The surface that this binder covers on the UPF0502 protein Bphy_5360 has two parts. One is a patch of helices and loops, mostly from the N-terminal region, where polar and nonpolar side chains mix. The other is a long, leucine-rich helical stretch near the C-terminus. The starting design, a minibinder of 70 residues, lays its first helix on the patch and its second along the stretch.

Target sequence: MNSTSDDNPRPALRALTPLEARVLGVLFEKQHTVPDTYPLSLNSLAAGCNQKTSRSPVMNVSESEILDAINTLKRLSLVLEGSSSRVPRYEHNIERVLGLPRQSAALLTALLLRGPQTAAELRLATSRLHSFADTSSVEAFLEELAGNDPPRVVKLPRTPGERESRWMHLLCGEPSAEQLRGAALSDEPLPPGELEGLRAQQRELSERVERLEALVVHLAGELGVSLDDLKGRL

Starting binder sequence: VEMDPEDYLFMINVLIEYDAEEMRRSRGRLSPRERRREHHERMERILEVLYEYLMFLKSQLREVRRRLNQ

Computed backbone of the complex, before any changes:
Amino acid sequence: MNSTSDDNPRPALRALTPLEARVLGVLFEKQHTVPDTYPLSLNSLAAGCNQKTSRSPVMNVSESEILDAINTLKRLSLVLEGSSSRVPRYEHNIERVLGLPRQSAALLTALLLRGPQTAAELRLATSRLHSFADTSSVEAFLEELAGNDPPRVVKLPRTPGERESRWMHLLCGEPSAEQLRGAALSDEPLPPGELEGLRAQQRELSERVERLEALVVHLAGELGVSLDDLKGRL
Amino acid sequence: VEMDPEDYLFMINVLIEYDAEEMRRSRGRLSPRERRREHHERMERILEVLYEYLMFLKSQLREVRRRLNQ
Repeated sequence: MNSTSDDNPRPALRALTPLEARVLGVLFEKQHTVPDTYPLSLNSLAAGCNQKTSRSPVMNVSESEILDAINTLKRLSLVLEGSSSRVPRYEHNIERVLGLPRQSAALLTALLLRGPQTAAELRLATSRLHSFADTSSVEAFLEELAGNDPPRVVKLPRTPGERESRWMHLLCGEPSAEQLRGAALSDEPLPPGELEGLRAQQRELSERVERLEALVVHLAGELGVSLDDLKGRL
Repeated sequence: VEMDPEDYLFMINVLIEYDAEEMRRSRGRLSPRERRREHHERMERILEVLYEYLMFLKSQLREVRRRLNQ
């Protein structure tokens, strides 16, 4: 069953690149988290793809690379280009093309943006996309996604030391042998102790606050706006 | 509307790009004085979002410091 003629247009078997998957995830995410900015320009889409947080892996891709991904996704009908603005703007078409309810699209999005996760982690990661009542509800939608034809997710073998298996999306293809062996082969360090983690977090936040405060003070001075006025506007 | 840290940075980028586009679009359509006034107003909006983000980060920092002191 396998020598298929190229005359027949095809398939649902085409794997996405990691960047194509990231673009879809960003479009869905921003549609729900910052709807006033959606549909997205190419510049905004690049900013979303290159975010330093809530992304695994962190990317640093050019607008040119993203435009190539968009053109492929448009050919697959997964992205639509609008012309109501002077610059092109882009929307996802995930739910219609993949035949998914909103809940499943939200879970898929979290997997596209952050990689393999447990059902408990997915409930937290999707909290701003869809409010799941409990982890069992998440698991039910994940099992439905895994039962699709073609399957959209897979449950990975449980990693030694973990109570729950992680789920992975299949839009970029099947898991590698390395992914099937799980995090035990990953070079990912163990989480730091709670105290060390808190101290690291405190240092990072302190540096961010210092830089941001300097910027706010500088810009307020340039604009002739007092910080008391800003405080009162809140 | 629920904002989280990632959304502040995303919104700031969108507002910066919007200002750049409006500055290009207004050349020859608005006077230099009108263009500066509109730019100033858009920059005040960016400043408001930056200030909100700063207050959010300060709140997170206070909580982390509280947990470090028990």

All structures and changes in binding described here come from prediction, not measurement. Each trial mutates the binder and is compared with the reference, the best design up to that point.

## Trial 1: M43Y and L68Y

The M43Y, L68Y variant is expected to bind more weakly than the reference. On the second helix, Tyr43 meets the same target residues as methionine, Leu219 and Leu223. Near that helix's end, Tyr68 gives up the target's Leu198 and Gln202, reaches Leu195 and hydrogen-bonds to Arg199. The rigid rings may fit less well than aliphatic chains, though either mutation could be responsible. Neither is kept.

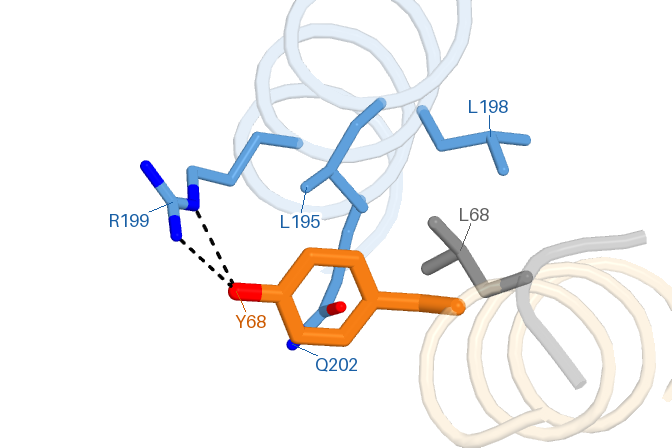
L68Y beside target Leu195, Leu198, Arg199 and Gln202, with the old side chain in gray, the new one in orange and the target's residues in blue. Only one of the repeated predictions is pictured each time, with dashes for its possible hydrogen bonds; a bond that most other predictions lack is treated as absent in the text.

## Trial 2: K58R and L68I

Set against the reference, the K58R, L68I variant has equivalent predicted binding. Arg58 preserves the salt bridge to target Glu213 but loses lysine's contact with Val209. Ile68 rests against the target's Leu198, Arg199 and Gln202, as leucine does. Conserving charge at one site and nonpolar bulk at the other plausibly explains the tie, and the starting design remains the reference.

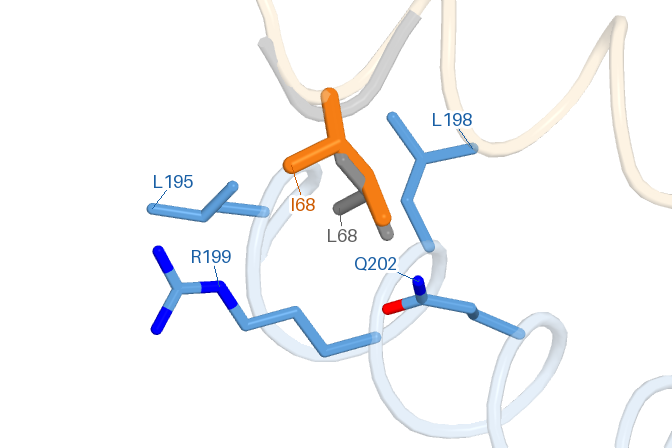
L68I with target Leu195, Leu198, Arg199 and Gln202.

## Trial 3: F10R and R25E

For F10R with R25E, the computed effect on binding is favorable. Both lie on the first helix. Phe10 nestles among target Lys30, Val34, Thr37, Leu40, Ser44 and Gly48, whereas Arg10 only grazes that pocket. The binder's Arg25 sits close to target Arg86, and Glu25 removes this pairing of positive charges without forming a lasting contact of its own.

Relief of repulsion could help, but the contacts do not explain why losing so much packing is tolerated. Both mutations enter the reference.

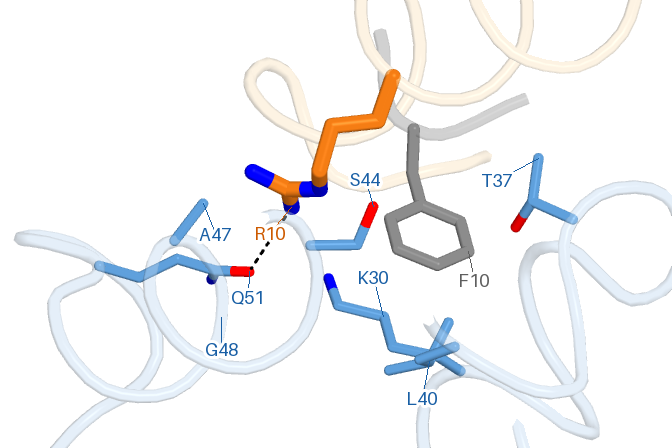
F10R among target Lys30, Thr37, Leu40, Ser44, Ala47, Gly48 and Gln51.

## Trial 4: M11L and L68I

In terms of predicted binding, M11L with L68I is neither a gain nor a loss. Position 11 stays peripheral, with methionine brushing target Val34 and leucine, in a shifted pose, brushing Arg128. Ile68 adds target Leu195, while the second helix loses some packing on the target's Leu212 and Leu219. These small changes may offset each other. The reference stands.

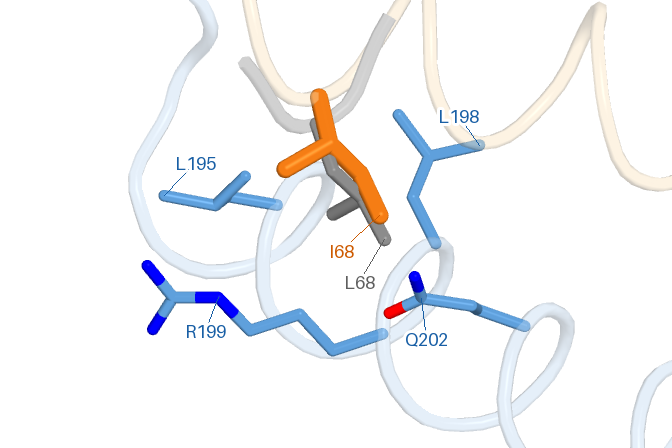
L68I near target Leu195, Leu198, Arg199 and Gln202, with the old binder overlaid on the new pose.

## Trial 5: E2D, E6S and V14K

Taken as a set, E2D, E6S and V14K appear binding-neutral in the prediction. The binder shifts, and Asp2 in its opening loop forms a salt bridge with target Arg166. Ser6 loses glutamate's faint contact with target Thr53, and Lys14 leans on that threonine, whereas valine lies against target Thr37. This end of the binder seems to swap partners without net benefit, and the mutations are dropped.

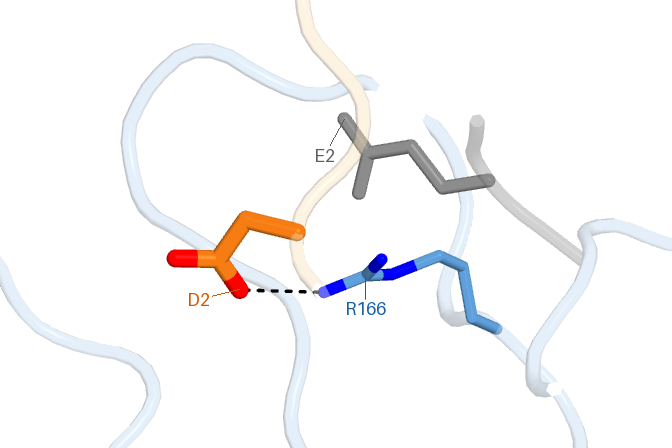
E2D and target Arg166, with the old binder superimposed on the new pose.

## Trial 6: R10F and L68I

Introducing R10F and L68I lowers the binder's predicted affinity. Phe10 refills the pocket around target Val34 and Leu40, and Ile68 adds target Leu195. However, the pose moves, and the second helix loses contacts with the target's Gln202, Arg208 and Leu212. Since L68I has appeared in two neutral variants, phenylalanine is the likelier cause: filling a pocket may carry a cost elsewhere. The reference keeps Arg10 and Leu68.

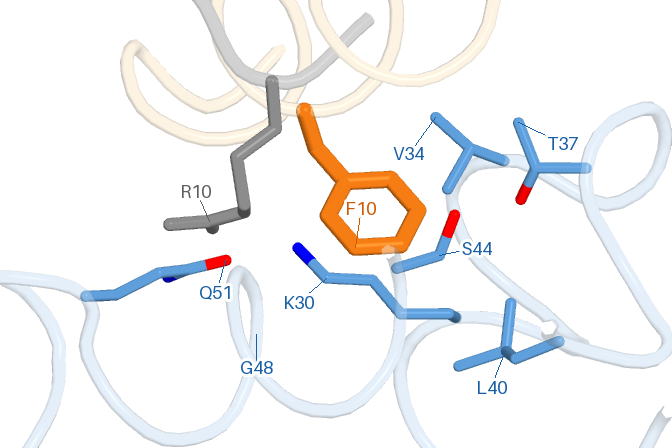
R10F among target Lys30, Val34, Thr37, Leu40, Ser44, Gly48 and Gln51.

## Trial 7: M11A, R45Q and L50W

The M11A, R45Q, L50W variant is predicted to show weaker binding than the reference. Positions 11 and 45 have little or no target contact before or after. Leu50, however, lies against target Leu212 and Leu215, and Trp50 leaves both for Leu219. The binder shifts and loses packing on the target's Leu198 and Leu205. Tryptophan may be too bulky for this seam between helices, although it is not tested alone. All three are discarded.

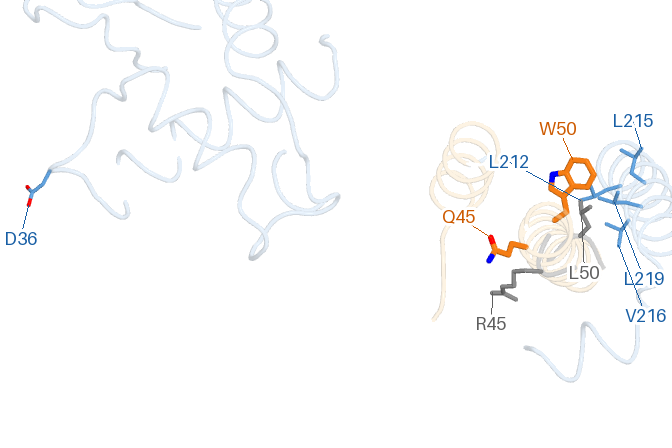
L50W and R45Q with target Asp36, Leu212, Leu215, Val216 and Leu219.

## Trial 8: V1Q and L50M

Compared with the reference, the V1Q, L50M variant is judged slightly better in computed binding. Gln1 has no stable partner, where valine skims target Arg128. In an adjusted pose, Met50 retains target Leu212 and Leu215 and also reaches Val216. A flexible nonpolar chain may suit the seam, which would fit the result with tryptophan. Both mutations are carried forward.

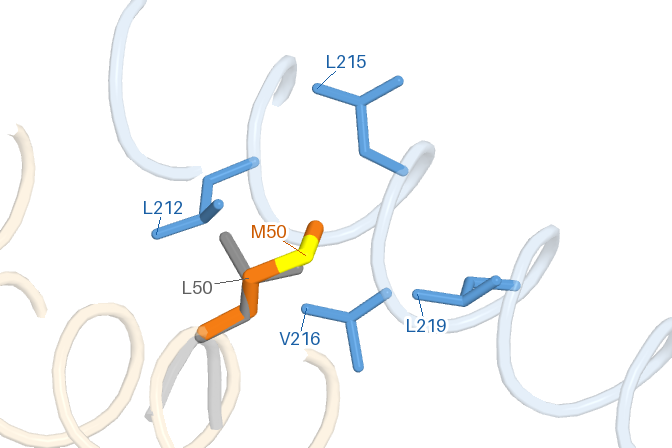
L50M beside target Leu212, Leu215, Val216 and Leu219, with the old binder overlaid on the new pose.

## Trial 9: H40F and Y53E

The predicted effect of H40F with Y53E is unfavorable for binding. Phe40 still touches target Leu223 but cannot make histidine's hydrogen bond to its backbone. Glu53 keeps tyrosine's contact with target Leu212 and, as the binder repositions, meets target Thr53 and hydrogen-bonds to Ser54. The lost backbone bond or a charge beside a leucine could outweigh these additions. Neither mutation is retained.

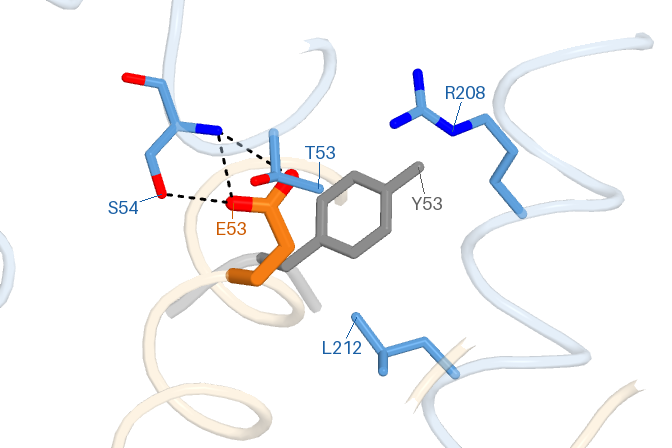
Y53E with target Thr53, Ser54, Arg208 and Leu212, the old binder superimposed on the new pose.

## Trial 10: R10F, M11L and L68I

In modelled binding, the combination of R10F, M11L and L68I is a step backward. The reference's Arg10 and Met11 have no lasting hold on the target. With the pose altered, Phe10 occupies its pocket, Leu11 meets target Val34 and Ile68 adds target Leu195. The extra contacts do not explain the decline, which echoes trial 6, and the reference is unchanged.

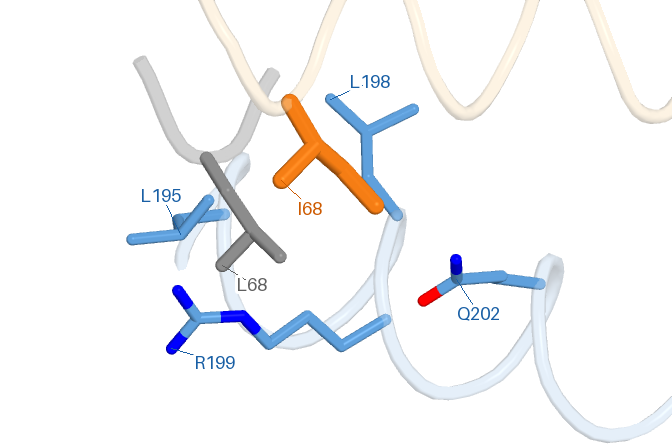
L68I alongside target Leu195, Leu198, Arg199 and Gln202.

## Trial 11: M11L, E25R and L68I

Together, M11L, E25R and L68I appear to leave predicted binding where it is. The binder shifts, Leu11 just reaches target Asp36, and Ile68 again adds target Leu195. Position 25 has no regular partner as either glutamate or arginine, which may be why reversing its charge is tolerated. This also weakens the case that R25E alone accounts for trial 3. Nothing is carried forward.

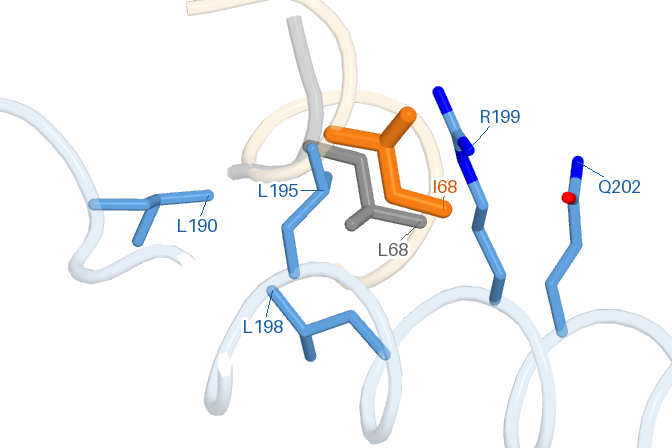
L68I near target Leu190, Leu195, Leu198, Arg199 and Gln202, with the old binder overlaid on the new pose.

## Trial 12: R10F, M11K and H40R

Introducing R10F, M11K and H40R keeps the computed affinity about level. In a shifted pose, Phe10 enters the pocket, while Lys11 lies along target Val34 and forms a salt bridge with Asp36. Arg40 preserves histidine's hydrogen bond to the backbone of target Leu223, but the binder's Glu44 loses its bridge to target Arg233. Gains and losses may cancel, and the reference stays.

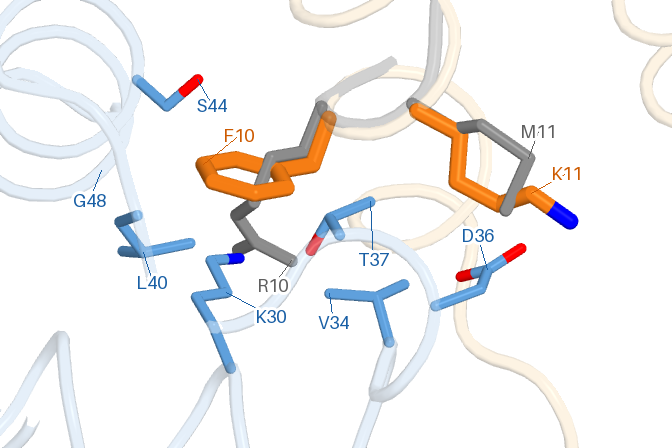
R10F and M11K among target Lys30, Val34, Asp36, Thr37 and Leu40, with the old binder superimposed on the new pose.

## Trial 13: E2N, R10F and H40R

The E2N, R10F, H40R variant is expected to bind less well than the reference. Asn2 only grazes target Ser127 and Arg128. The pose moves, Phe10 sits in the pocket without reaching target Val34 or Gly48, and Glu44 again loses target Arg233, although Arg40 holds its backbone bond. The contrast with trial 12 suggests that Lys11 helps there or that Asn2 hurts here. The variant is set aside.

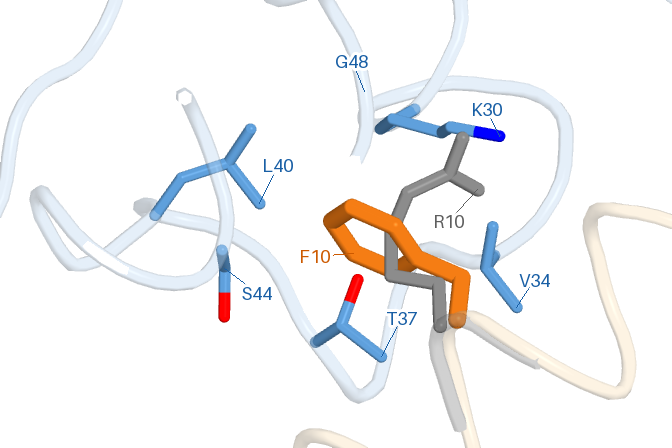
R10F with target Lys30, Val34, Thr37, Leu40, Ser44 and Gly48, the old binder overlaid on the new pose.

## Trial 14: Y53V and R66K

Weighed against the reference, the Y53V, R66K variant is slightly worse in predicted binding. Val53 touches target Leu212 as tyrosine does, and position 66 has no firm contact either way. The binder nevertheless shifts and loses salt bridges to the target's Glu194 and Arg233, so the small cost may be indirect. Neither mutation is kept.

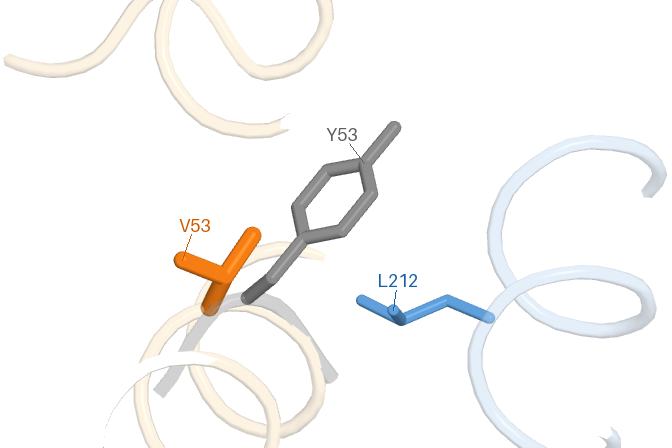
Y53V and target Leu212, with the old binder superimposed on the new pose.

## Trial 15: R10F, M11L and V14A

For R10F, M11L and V14A together, the modelled effect on binding is favorable. None of these positions holds the target steadily in the reference. Now Phe10 fills the pocket and extends to target Ala47, Leu11 meets target Val34, and Ala14 rests on target Thr37. As the binder resettles, its Asp4 and Asp7 form salt bridges with target Arg128 and Lys30, respectively, and its Glu6 hydrogen-bonds to target Thr53.

Trial 10 shares R10F and M11L but has L68I in place of V14A. Because L68I otherwise looks harmless, alanine is the probable difference: its small side chain may let the helix seat the ring comfortably. All three mutations join the reference.

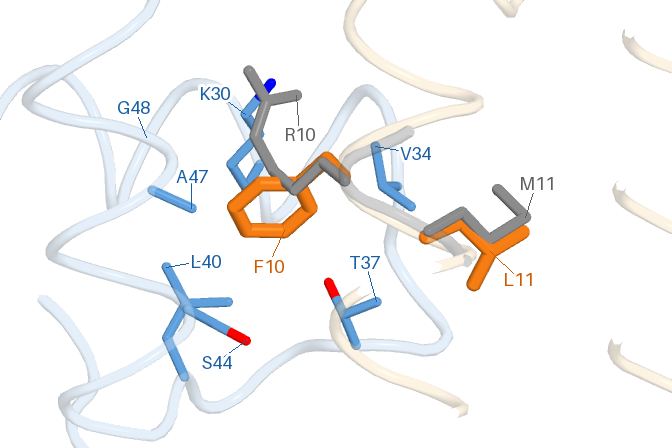
R10F and M11L among target Lys30, Val34, Thr37, Leu40, Ser44, Ala47 and Gly48.

## Trial 16: E6D and L68I

In terms of computed binding, E6D with L68I is neither an advance nor a setback. The shorter Asp6 keeps the hydrogen bond to target Thr53 and adds one to Gln51, but gives up packing against the threonine. Ile68 adds target Leu195, while the binder's Asn13 loses its bond to target Asn43. Exposed hydrogen bonds compete with water, so exchanging them may matter little. The reference holds.

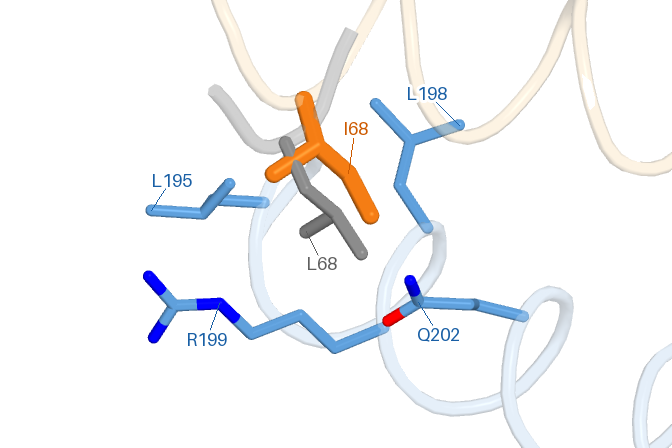
L68I next to target Leu195, Leu198, Arg199 and Gln202.

## Trial 17: E6D, E25R and L68I

As a group, E6D, E25R and L68I appear neutral for predicted binding. Asp6 and Ile68 behave much as in trial 16, from which this variant differs only by E25R. Glu25 touches target Arg86, and Arg25 places a like charge near it at no evident cost, perhaps because solvent screens the repulsion. The reference keeps its residues.

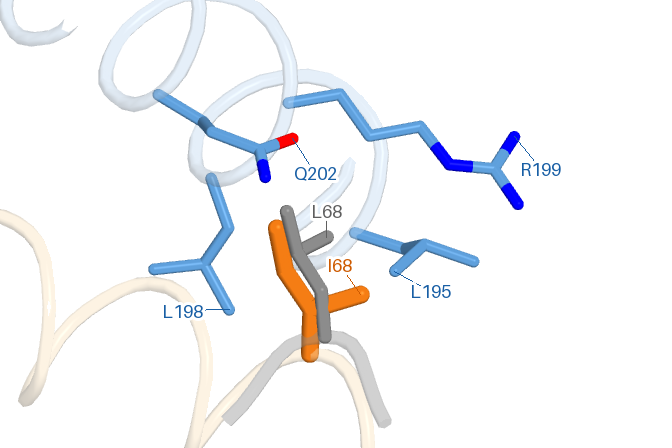
L68I and the target's Leu195, Leu198, Arg199 and Gln202.

## Trial 18: E6D and L68R

Introducing E6D and L68R maintains the predicted affinity. Asp6 again bonds to target Gln51 and Thr53. Arg68 keeps leucine's packing on target Leu198 and Arg199, adds Leu195 and hydrogen-bonds to Gln202, but brings its charge close to Arg199. Its long aliphatic stem probably stands in for leucine in a way that a tyrosine ring may not. Neither mutation is adopted.

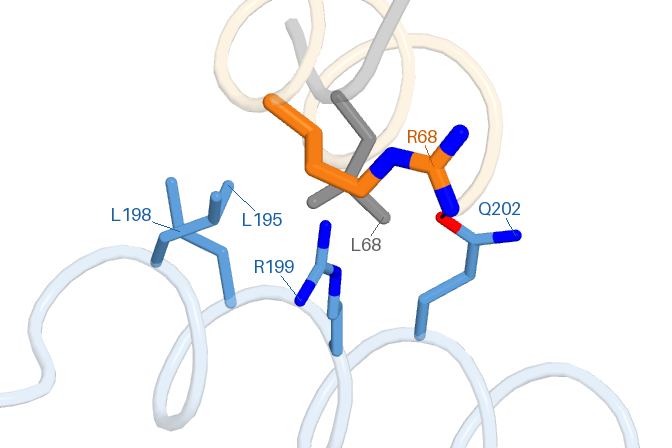
L68R with target Leu195, Leu198, Arg199 and Gln202.

## Trial 19: D4N, L9E and L68I

The D4N, L9E, L68I variant is expected to bind on par with the reference. Uncharged Asn4 loses the salt bridge to target Arg128, and the binder's Asp7 loses its bridge to target Lys30. In return, Glu9 pairs with target Arg208, where leucine has no partner, and Ile68 adds target Leu195. The exchange seems roughly even, and the reference is unchanged.

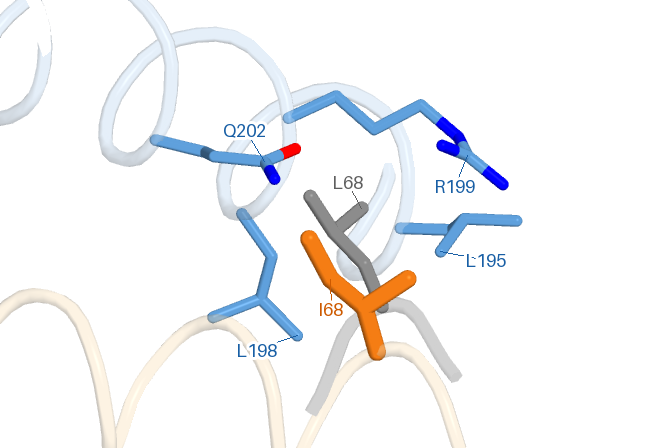
L68I beside the target's Leu195, Leu198, Arg199 and Gln202.

## What this target wants from a binder

The best design overall is that of trial 15, with predicted binding far better than the start's. It carries V1Q, M11L, V14A, R25E and L50M, and has phenylalanine at position 10 as the start does.

Final binder sequence: QEMDPEDYLFLINALIEYDAEEMRESRGRLSPRERRREHHERMERILEVMYEYLMFLKSQLREVRRRLNQ

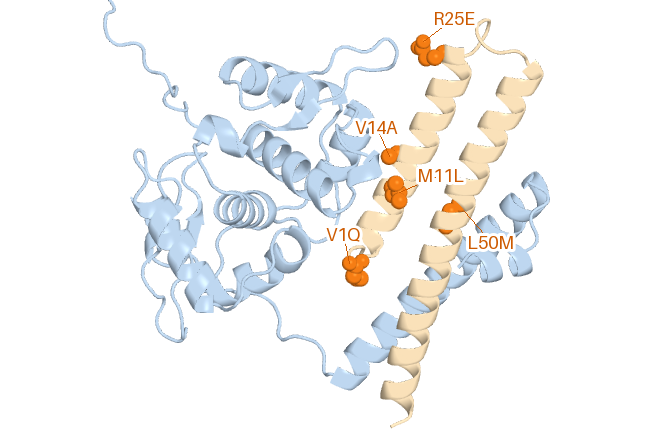
The whole final complex, with the target in pale blue, the binder in pale orange and the side chains that differ from the start as orange spheres.

On the binder's first helix, the predictions favor Phe10 in the pocket around target Val34, Thr37 and Leu40, accompanied by nonpolar Leu11 and small Ala14. With valine at position 14, variants bearing the ring never outrank their Arg10 counterparts. Acidic residues at binder positions 4, 6 and 7 complement the target's Arg128, Thr53 and Lys30, while position 25 tolerates either charge.

On the second helix, the favored design runs Met43, Leu47, Met50, Tyr51, Leu54, Leu61 and Val64 along the target's leucine-rich stretch, though most of these are never varied. Position 50 appears to prefer a flexible nonpolar chain, and position 40 a hydrogen-bond donor for the backbone of target Leu223. The binder's Glu44 and Glu48 pair with target Arg233, and its Lys58 with target Glu213. Position 68 accepts leucine, isoleucine or arginine.

The predictions disfavor variants with tryptophan at 50, tyrosines at 43 and 68, or phenylalanine at 40 together with glutamate at 53, each seen only in combination. Overall, they favor side chains sized to let both helices settle on the target at once.